# Design review: a minibinder against a Pleosporales RmlC-like cupin

Target, an RmlC-like cupin from Pleosporales (possibly one domain of the protein): MARPIVLSARAIQNMPEESFPSTTPGGNVTWRTLLSSPSTPSTALTTGLARCAAQGGQLKCHRHSHPEIYYIVSGQGVVSIKGVERAVGKGDVVFIPGDAVHGVRNDDEGEELVWLYVFAADGFGEVVYQFCGEGAGKARL

Starting minibinder, 64 residues: SDDDEKNKLYMFEQVKKKDLKKKKDEIKKRYSKDSDDDYYLLSISPYRYKKTGKIYLVYTLKKK

Here is the predicted structure of the unmutated complex.
Amino acid sequence: MARPIVLSARAIQNMPEESFPSTTPGGNVTWRTLLSSPSTPSTALTTGLARCAAQGGQLKCHRHSHPEIYYIVSGQGVVSIKGVERAVGKGDVVFIPGDAVHGVRNDDEGEELVWLYVFAADGFGEVVYQFCGEGAGKARL
Amino acid sequence: SDDDEKNKLYMFEQVKKKDLKKKKDEIKKRYSKDSDDDYYLLSISPYRYKKTGKIYLVYTLKKK
């Protein structure tokens, strides 16, 4: 049963950062999971806080069936959706339809790009990531 | 060949420890060479992220 939750900024700062394993072509994005079953009660929503470092931080191109919203908390960068790149910055909202190929890139020289992401899913375990096959094994050469 | 890389999908999903075997078996069945899916399973491995203890299945599919 869902119950009300407030996560303080201090609690969020103390959460561990997560990343894709090196064998997954997901880029060097990191995130903190804020709300997701089973760690939090089921609410039909899953959310977290993602971060791309300056000078090329990246969430590489991928797709998943669940639609997704980003809210840009700070910084500026580029979001690609269905091959169309759009500049984004603090305060912007991005909607990513289900199954749309998308990625995020931060080419800023010094500022991190931080965004809140929200999936229409009860938990992160419901979201299957399908990364684009840009020759991930060959990119390691 | 280099052309084989464009026919691959790189999959990533979180699983609960208690569901690991079940989910692995489901993926193997769904992406068997005899299945109706357009892709078949090349490899599947569990990955445990030490910082959180979360477990993921990391798997690669290839187009039939």
């Amino acid at each position: 049963m869902a119950r009300p939750i407030v996560l303080s900024a201090r609690a969020i700062q103390n959460m561990p950062e997560e990343s894709f394993p090196s064998t997954t072509p997901g880029g060097n994005v990191t995130w903190r999971t804020l709300l997701s079953s089973p760690s939090t009660p089921s609410t039909a929503l899953t959310t977290g806080l993602a971060r791309c470092a300056a000078q090329g931080g990246q969430l590489k191109c991928h797709r998943h069936s669940h639609p997704e919203i980003y809210y840009i908390v700070s910084g500026q960068g580029v979001v690609s959706i269905k091959g169309v790149e759009r500049a984004v910055g603090k305060g912007d909202v991005v909607f990513i339809p289900g199954d749309a190929v998308h990625g995020v890139r931060n080419d800023d020289e010094g500022e991190e790009l931080v965004w809140l992401y929200v999936f229409a899913a009860d938990g992160f375990g419901e979201v299957v990531y399908q990364f684009c096959g840009e020759g991930a094994g060959k990119a390691r050469l | 060949s280099d052309d084989d890389e464009k026919n691959k999908l790189y999959m990533f999903e979180q699983v609960k420890k208690k569901d690991l075997k079940k989910k692995k078996d489901e993926i193997k069945k769904r992406y068997s060479k005899d299945s109706d899916d357009d892709y078949y399973l090349l490899s599947i491995s569990p990955y445990r992220y030490k910082k959180t203890g979360k477990i993921y299945l990391v798997y690669t599919l290839k187009k039939k």

The site centred on two stretches of the target. Its Y129–F131 strand paired with the binder's first strand, through backbone hydrogen bonds to binder Y10 and F12. Its P16–P21 loop offered nonpolar rings and the acidic E18, around which binder Y49, T52, K54 and Y56 gathered.

All structures and outcomes were computed, so statements about binding reflect predicted interface quality, untested by experiment. Each candidate mutated the working design, the best binder up to that point.

## The target's P21 and the interface margins

Y47W seemed to enhance predicted affinity. On the binder's second strand, both tyrosine and tryptophan rested against target P21, but the broader indole probably covered the proline ring better. Binder Y49 also gained packing with target E17, while binder D2 lost its salt bridge to target K138. This became the working design.

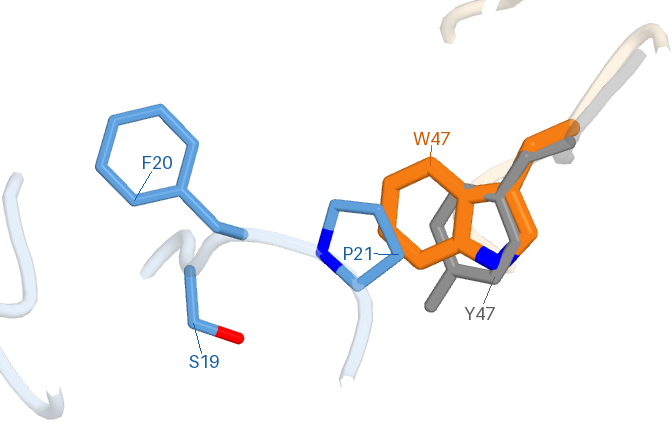
Y47W beside target S19, F20 and P21, with the old side chain gray, the new one orange and target residues blue. Each close-up shows one of several predicted models, with close polar atoms joined by dashes; the description keeps to bonds found in a majority of the models.

With R30Y swapped in, the candidate was predicted to bind much like the working design. The arginine, on the second helix, had no steady target contact. Tyrosine reached target L141, but that contact apparently added little, and it was not kept.

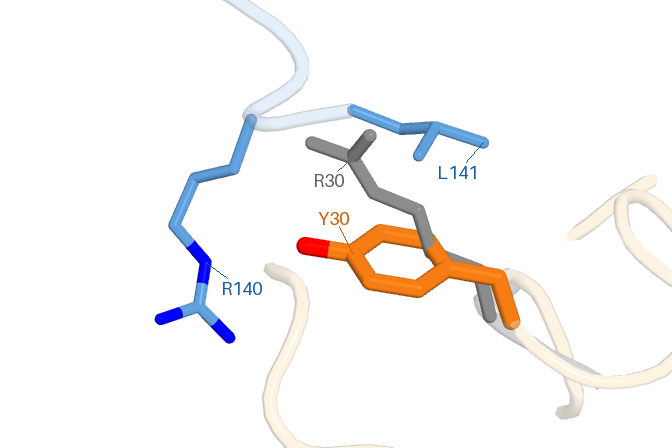
R30Y with target R140 and L141.

E5M+K54T was examined next, and modelled binding was diminished. Methionine on the first helix settled against target E134. On the third strand, K54 had formed a salt bridge with target E18 and a hydrogen bond with target T33. The short, neutral threonine lost both, although it and binder T52 now hydrogen-bonded to E18. That trade was a plausible cause, but neither mutation was tried alone.

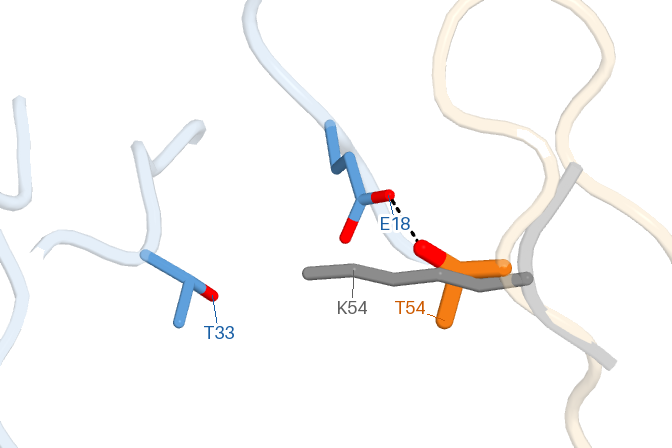
K54T with target E18 and T33.

E13A appeared to leave computed affinity intact and was not adopted. Alanine on the first strand touched target V128 as glutamate had, suggesting that this contact did not need the carboxylate.

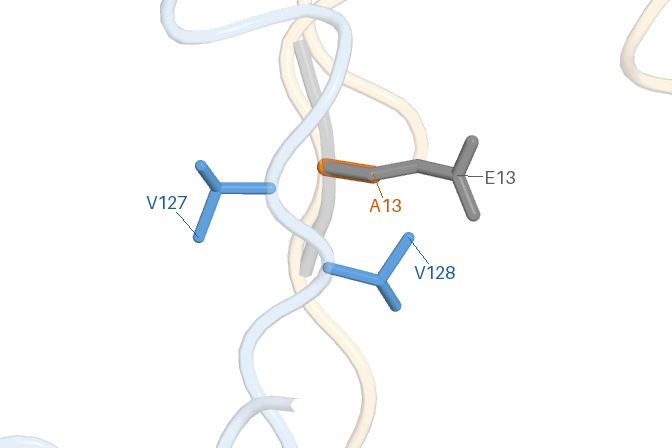
E13A beside target V127 and V128.

Swapping in D2W left predicted binding about level. The first-helix aspartate had no steady partner, whereas tryptophan lay against target R63, V101, F131 and C132, and binder K6 also met C132. The contacts did not explain the lack of benefit, and D2 stayed.

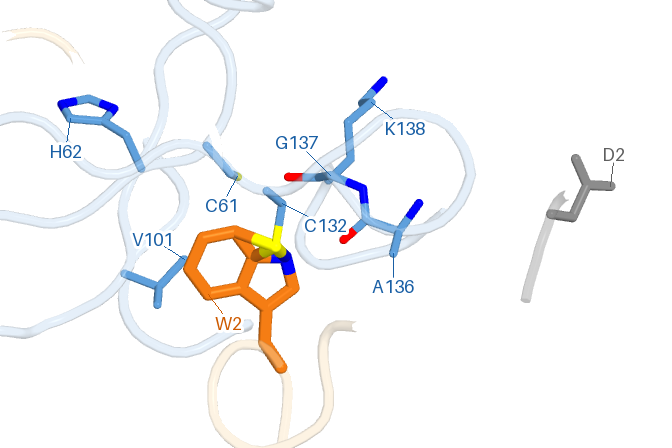
D2W near target V101, C132 and K138, with the old binder laid onto the new pose.

When D2W+W47F was examined, predicted binding fell. This time W2 only grazed target C132. Phenylalanine still met target P21, but binder Y49 lost its packing with target E17, as did binder Y10 with target C132. Since D2W alone had been neutral, the smaller ring at 47 was the likelier cause, consistent with tryptophan's earlier advantage over tyrosine.

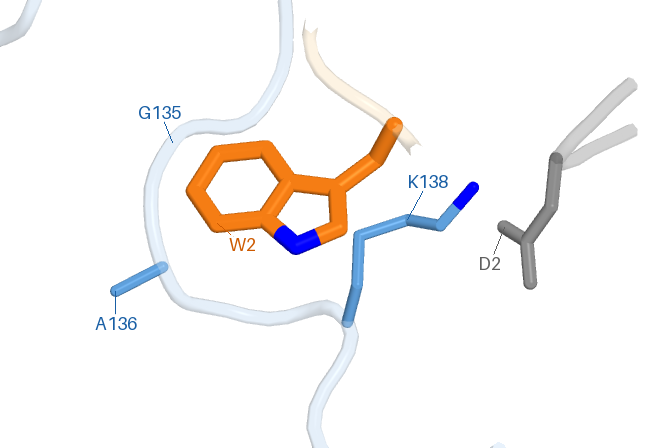
D2W near target G135, A136 and K138, with the old binder laid onto the new pose.

## The paired strands and the target's E18

Y10F+F12Y+Q14R, all on the first strand, seemed to diminish modelled affinity. The backbone pairing survived, but position 10 stopped packing against target F131 and C132, Y12 picked up F131, and position 14 shifted from target F124 to G125. A hydroxyl at 12 may have been costly among the target's nonpolar rings, though its effect was not isolated.

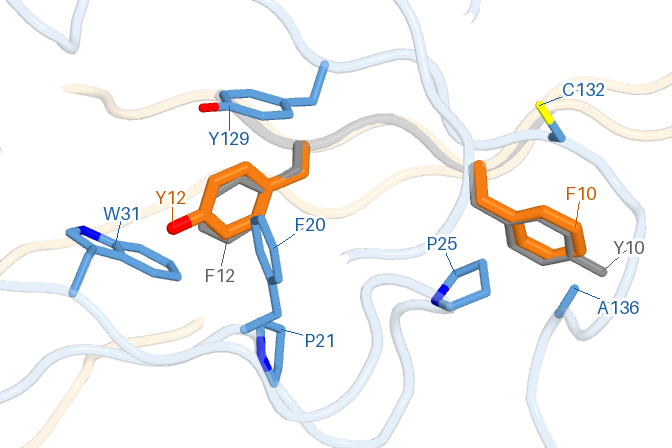
F12Y and Y10F among target F20, P21, P25, W31 and Y129.

With Y49N+K54H swapped in, the design ended up a stronger predicted binder. N49 stayed against target E18 but gave up tyrosine's contacts with target E17. H54 replaced the E18 salt bridge with a hydrogen bond and no longer reached target T33. Elsewhere, binder T52 gained a hydrogen bond to E18, binder K51 met target P16, and binder F12 met target W31.

The salt bridge was therefore dispensable in this setting. Compact polar side chains may have let the binder sit more snugly around the carboxylate, although neither mutation could be credited separately. Both were carried forward.

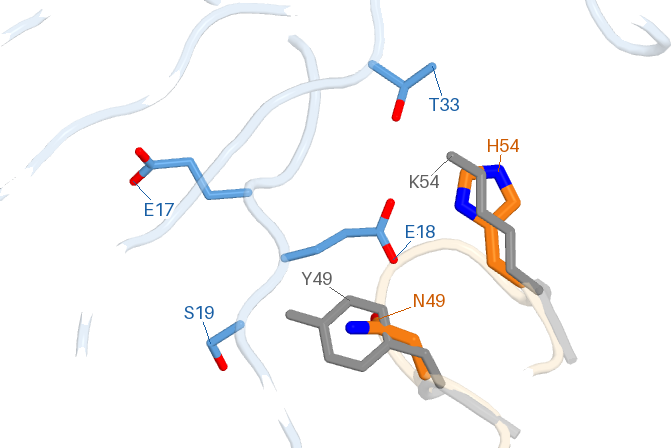
Y49N and K54H with target E17, E18, S19 and T33.

E13K+Y39F was examined, and computed binding was essentially unaffected. Lysine kept the contact with target V128 and added a hydrogen bond to the backbone of target G125. Position 39, on the second strand, had no steady target contact with either ring. The working design stood.

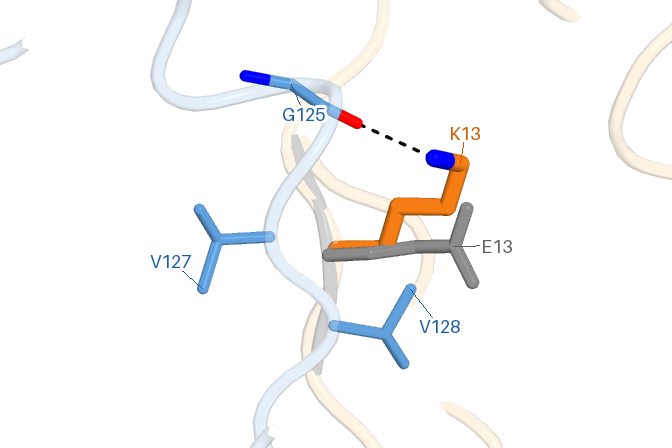
E13K with target G125, V127 and V128.

Q14A+N49R+Y56L appeared to diminish predicted affinity sharply. The binder could not be placed reliably, leaving only the old contacts as evidence. Q14 had leaned on target F124, while N49 had touched target E18 and Y56 had hydrogen-bonded to it. Leucine could not supply that bond, alanine offered less surface, and arginine may have crowded E18 despite its complementary charge. Any of these could have contributed.

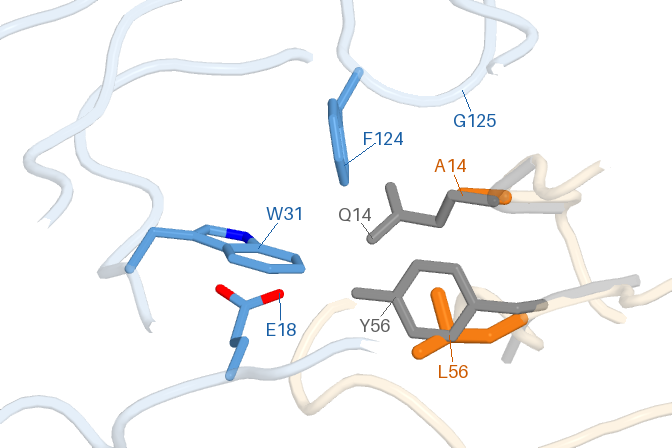
Q14A and Y56L with target E18, W31, F124 and G125.

Swapping in L9F+N49D+K51V gave a weaker binder in the model. F9 added target L141 to its contact with Q130, and V51 added target E17 to P16. However, D49 put a negative charge close to target E18, making repulsion the natural suspect. Binder K8 also lost a backbone hydrogen bond to target G133, and binder F12 left target W31, so the cause remained uncertain.

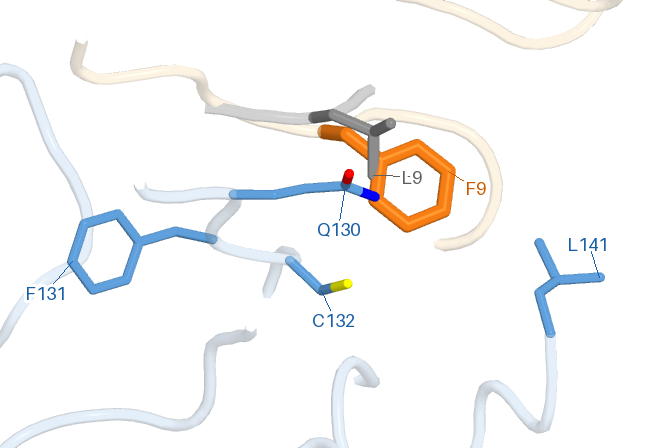
L9F with target Q130, F131, C132 and L141.

## The binder's first strand and its surroundings

K8L+Y10E+K16R was tried, and predicted binding hardly moved. L8 lost the backbone bond to target G133, while R16 touched target P38 as lysine had. E10 retained the contact with target P25 and the backbone bond to target F131, suggesting that strand pairing mattered more here than an aromatic ring. None was kept.

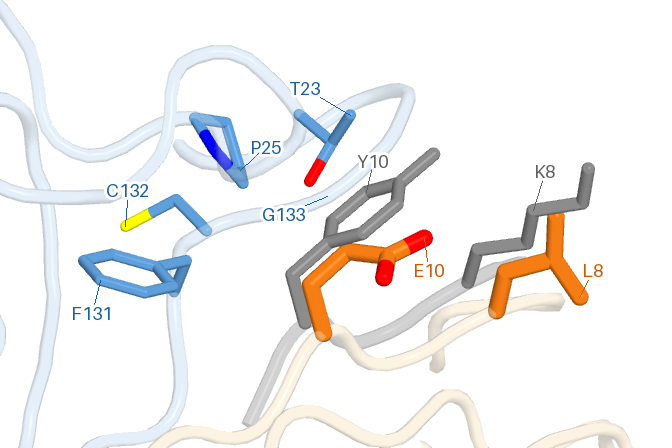
Y10E and K8L with target P25, F131, C132 and G133.

R30Y, retried on the current working design, seemed to leave modelled affinity intact. Neither arginine nor tyrosine held a steady contact with the target this time, and the mutation was set aside.

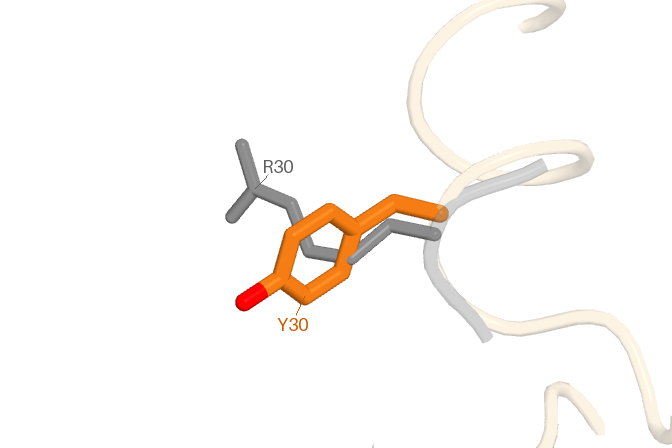
R30Y, with no target residue close enough to be drawn.

With K16R alone swapped in, the candidate was expected to bind like the working design. Both long, basic side chains reached from a binder loop to target P38, apparently interchangeably, and lysine stayed.

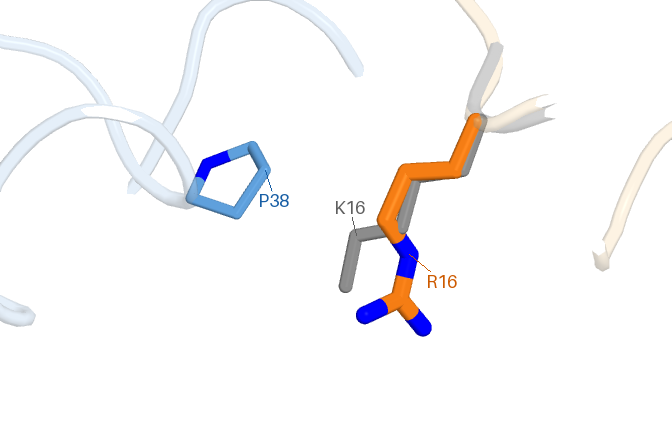
K16R beside target P38.

Y10R+F12Y was examined, and predicted binding was greatly diminished, with no dependable placement of the binder. Y10 had lain against target P25, C132 and G133, and F12 among target F20, P21 and W31, while their backbones paired with the target strand. Both candidates containing F12Y had now lost ground, hinting that this nonpolar patch disfavored a hydroxyl. Both also changed position 10, however, and arginine there may have deepened the loss.

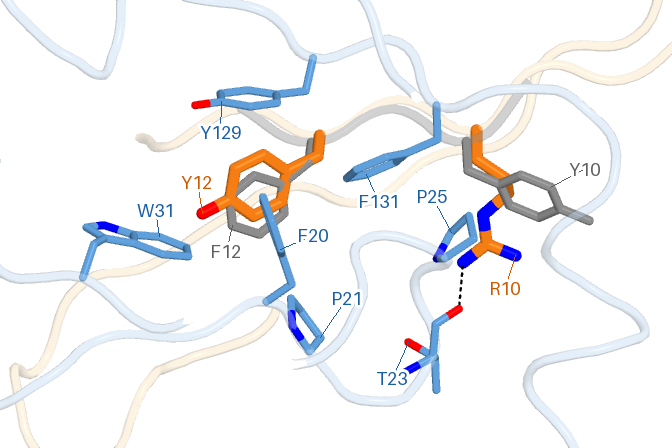
F12Y and Y10R among target F20, P21, P25, W31, Y129 and F131.

## The target's C-terminal tail and loops

E13K+R30Y+Y39F appeared to enhance computed affinity and became the working design. K13 again hydrogen-bonded to the backbone of target G125. Positions 30 and 39, previously without steady partners, now held the target's tail: Y30 lay against R140 and L141, and F39 along A136–A139. Binder L9 and M11 also reached target A139.

R30Y and E13K+Y39F had each been neutral on the same background, so the gain belonged to the combination. Perhaps a flexible tail needed both rings to settle against the binder. The share owed to K13 was not resolved.

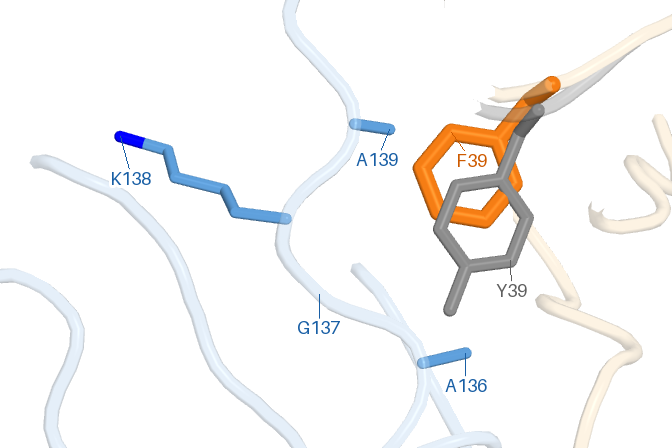
Y39F with target A136, G137, K138 and A139.

Swapping in K16M+Y31E+Y59D produced a far weaker predicted binder, whose position on the target was uncertain. K16 had touched target P38. Y31, on the second helix, had hydrogen-bonded to the backbone of target R140 and L141, and Y59, on the third strand, to that of L141. Replacing these tyrosines with acids removed hydrogen-bond donors and aromatic surface, and may have repelled the target's terminal carboxylate. The three mutations were not separated.

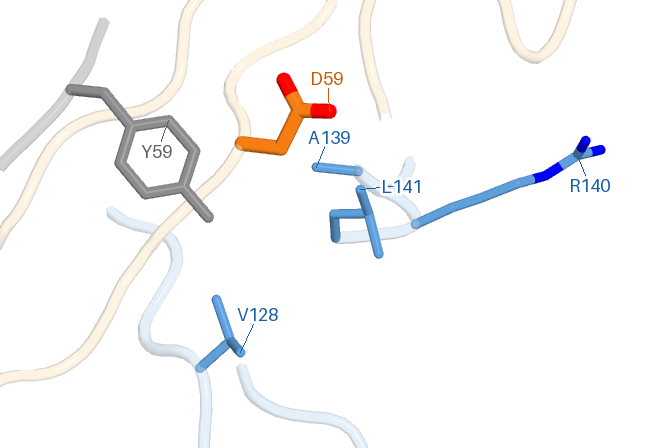
Y59D near target V128, A139, R140 and L141, with the variant laid onto the earlier design's pose.

When K16S+L61I was examined, modelled binding was about the same, and neither mutation was retained. Serine no longer reached target P38, suggesting that this contact mattered little. On the third strand, isoleucine only brushed target A139, as leucine had.

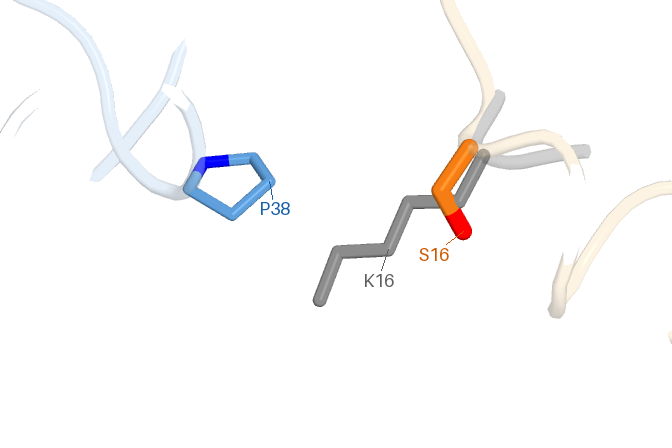
K16S with target P38.

Q14F+Y30K+T52S seemed to diminish predicted affinity severely. F14 kept target F124 and added G125, but K30 lost the tyrosine's hold on target R140 and L141, and binder L9 left target G133 and A139. S52 preserved the hydrogen bond to target E18 yet, lacking threonine's methyl group, lost target P16. Loosening at both the tail and this loop was a plausible explanation, without singling out one mutation.

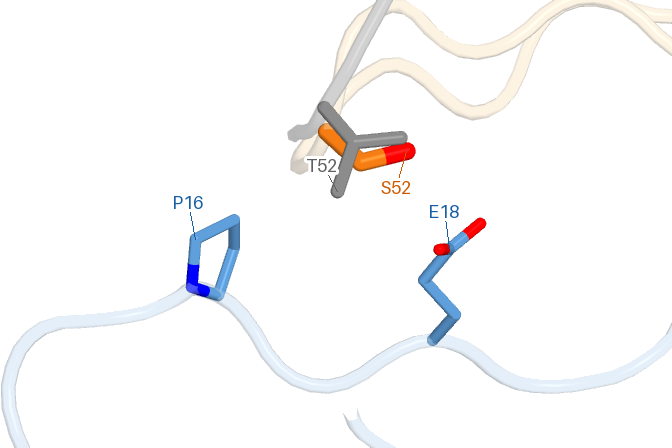
T52S with target P16 and E18.

## The whole interface

The best design carried E13K+R30Y+Y39F+Y47W+Y49N+K54H. It had a confidently modelled interface and was predicted to bind far better than the start.

Its sequence: SDDDEKNKLYMFKQVKKKDLKKKKDEIKKYYSKDSDDDFYLLSISPWRNKKTGHIYLVYTLKKK

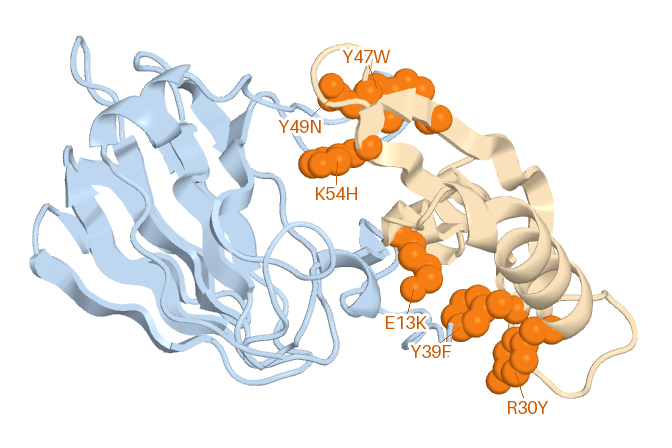
The final complex, with the target pale blue, the binder pale orange and side chains that differ from the start as orange spheres.

The predictions favored a binder strand whose backbone paired at positions 8, 10 and 12 with target G133, F131 and Y129. Beside it, they favored phenylalanine at 12 among target F20, P21 and W31, and tryptophan at 47 over P21. Target E18 was best served by neutral polar partners: binder N49 alongside, and T52, H54 and Y56 supplying hydrogen bonds. The target's tail suited an aromatic surface, with binder Y30 and F39 present together and Y31 and Y59 bonding to its backbone. Binder positions 2, 13, 16 and 61 tolerated change.

The predictions argued against a smaller ring at binder position 47, a hydroxyl at 12, an acid at 49 or at the tail-facing 31 and 59, and giving up Y30, T52 or Y56. Apart from the preference at 47, these cautions were inferred solely from candidates carrying several mutations at once.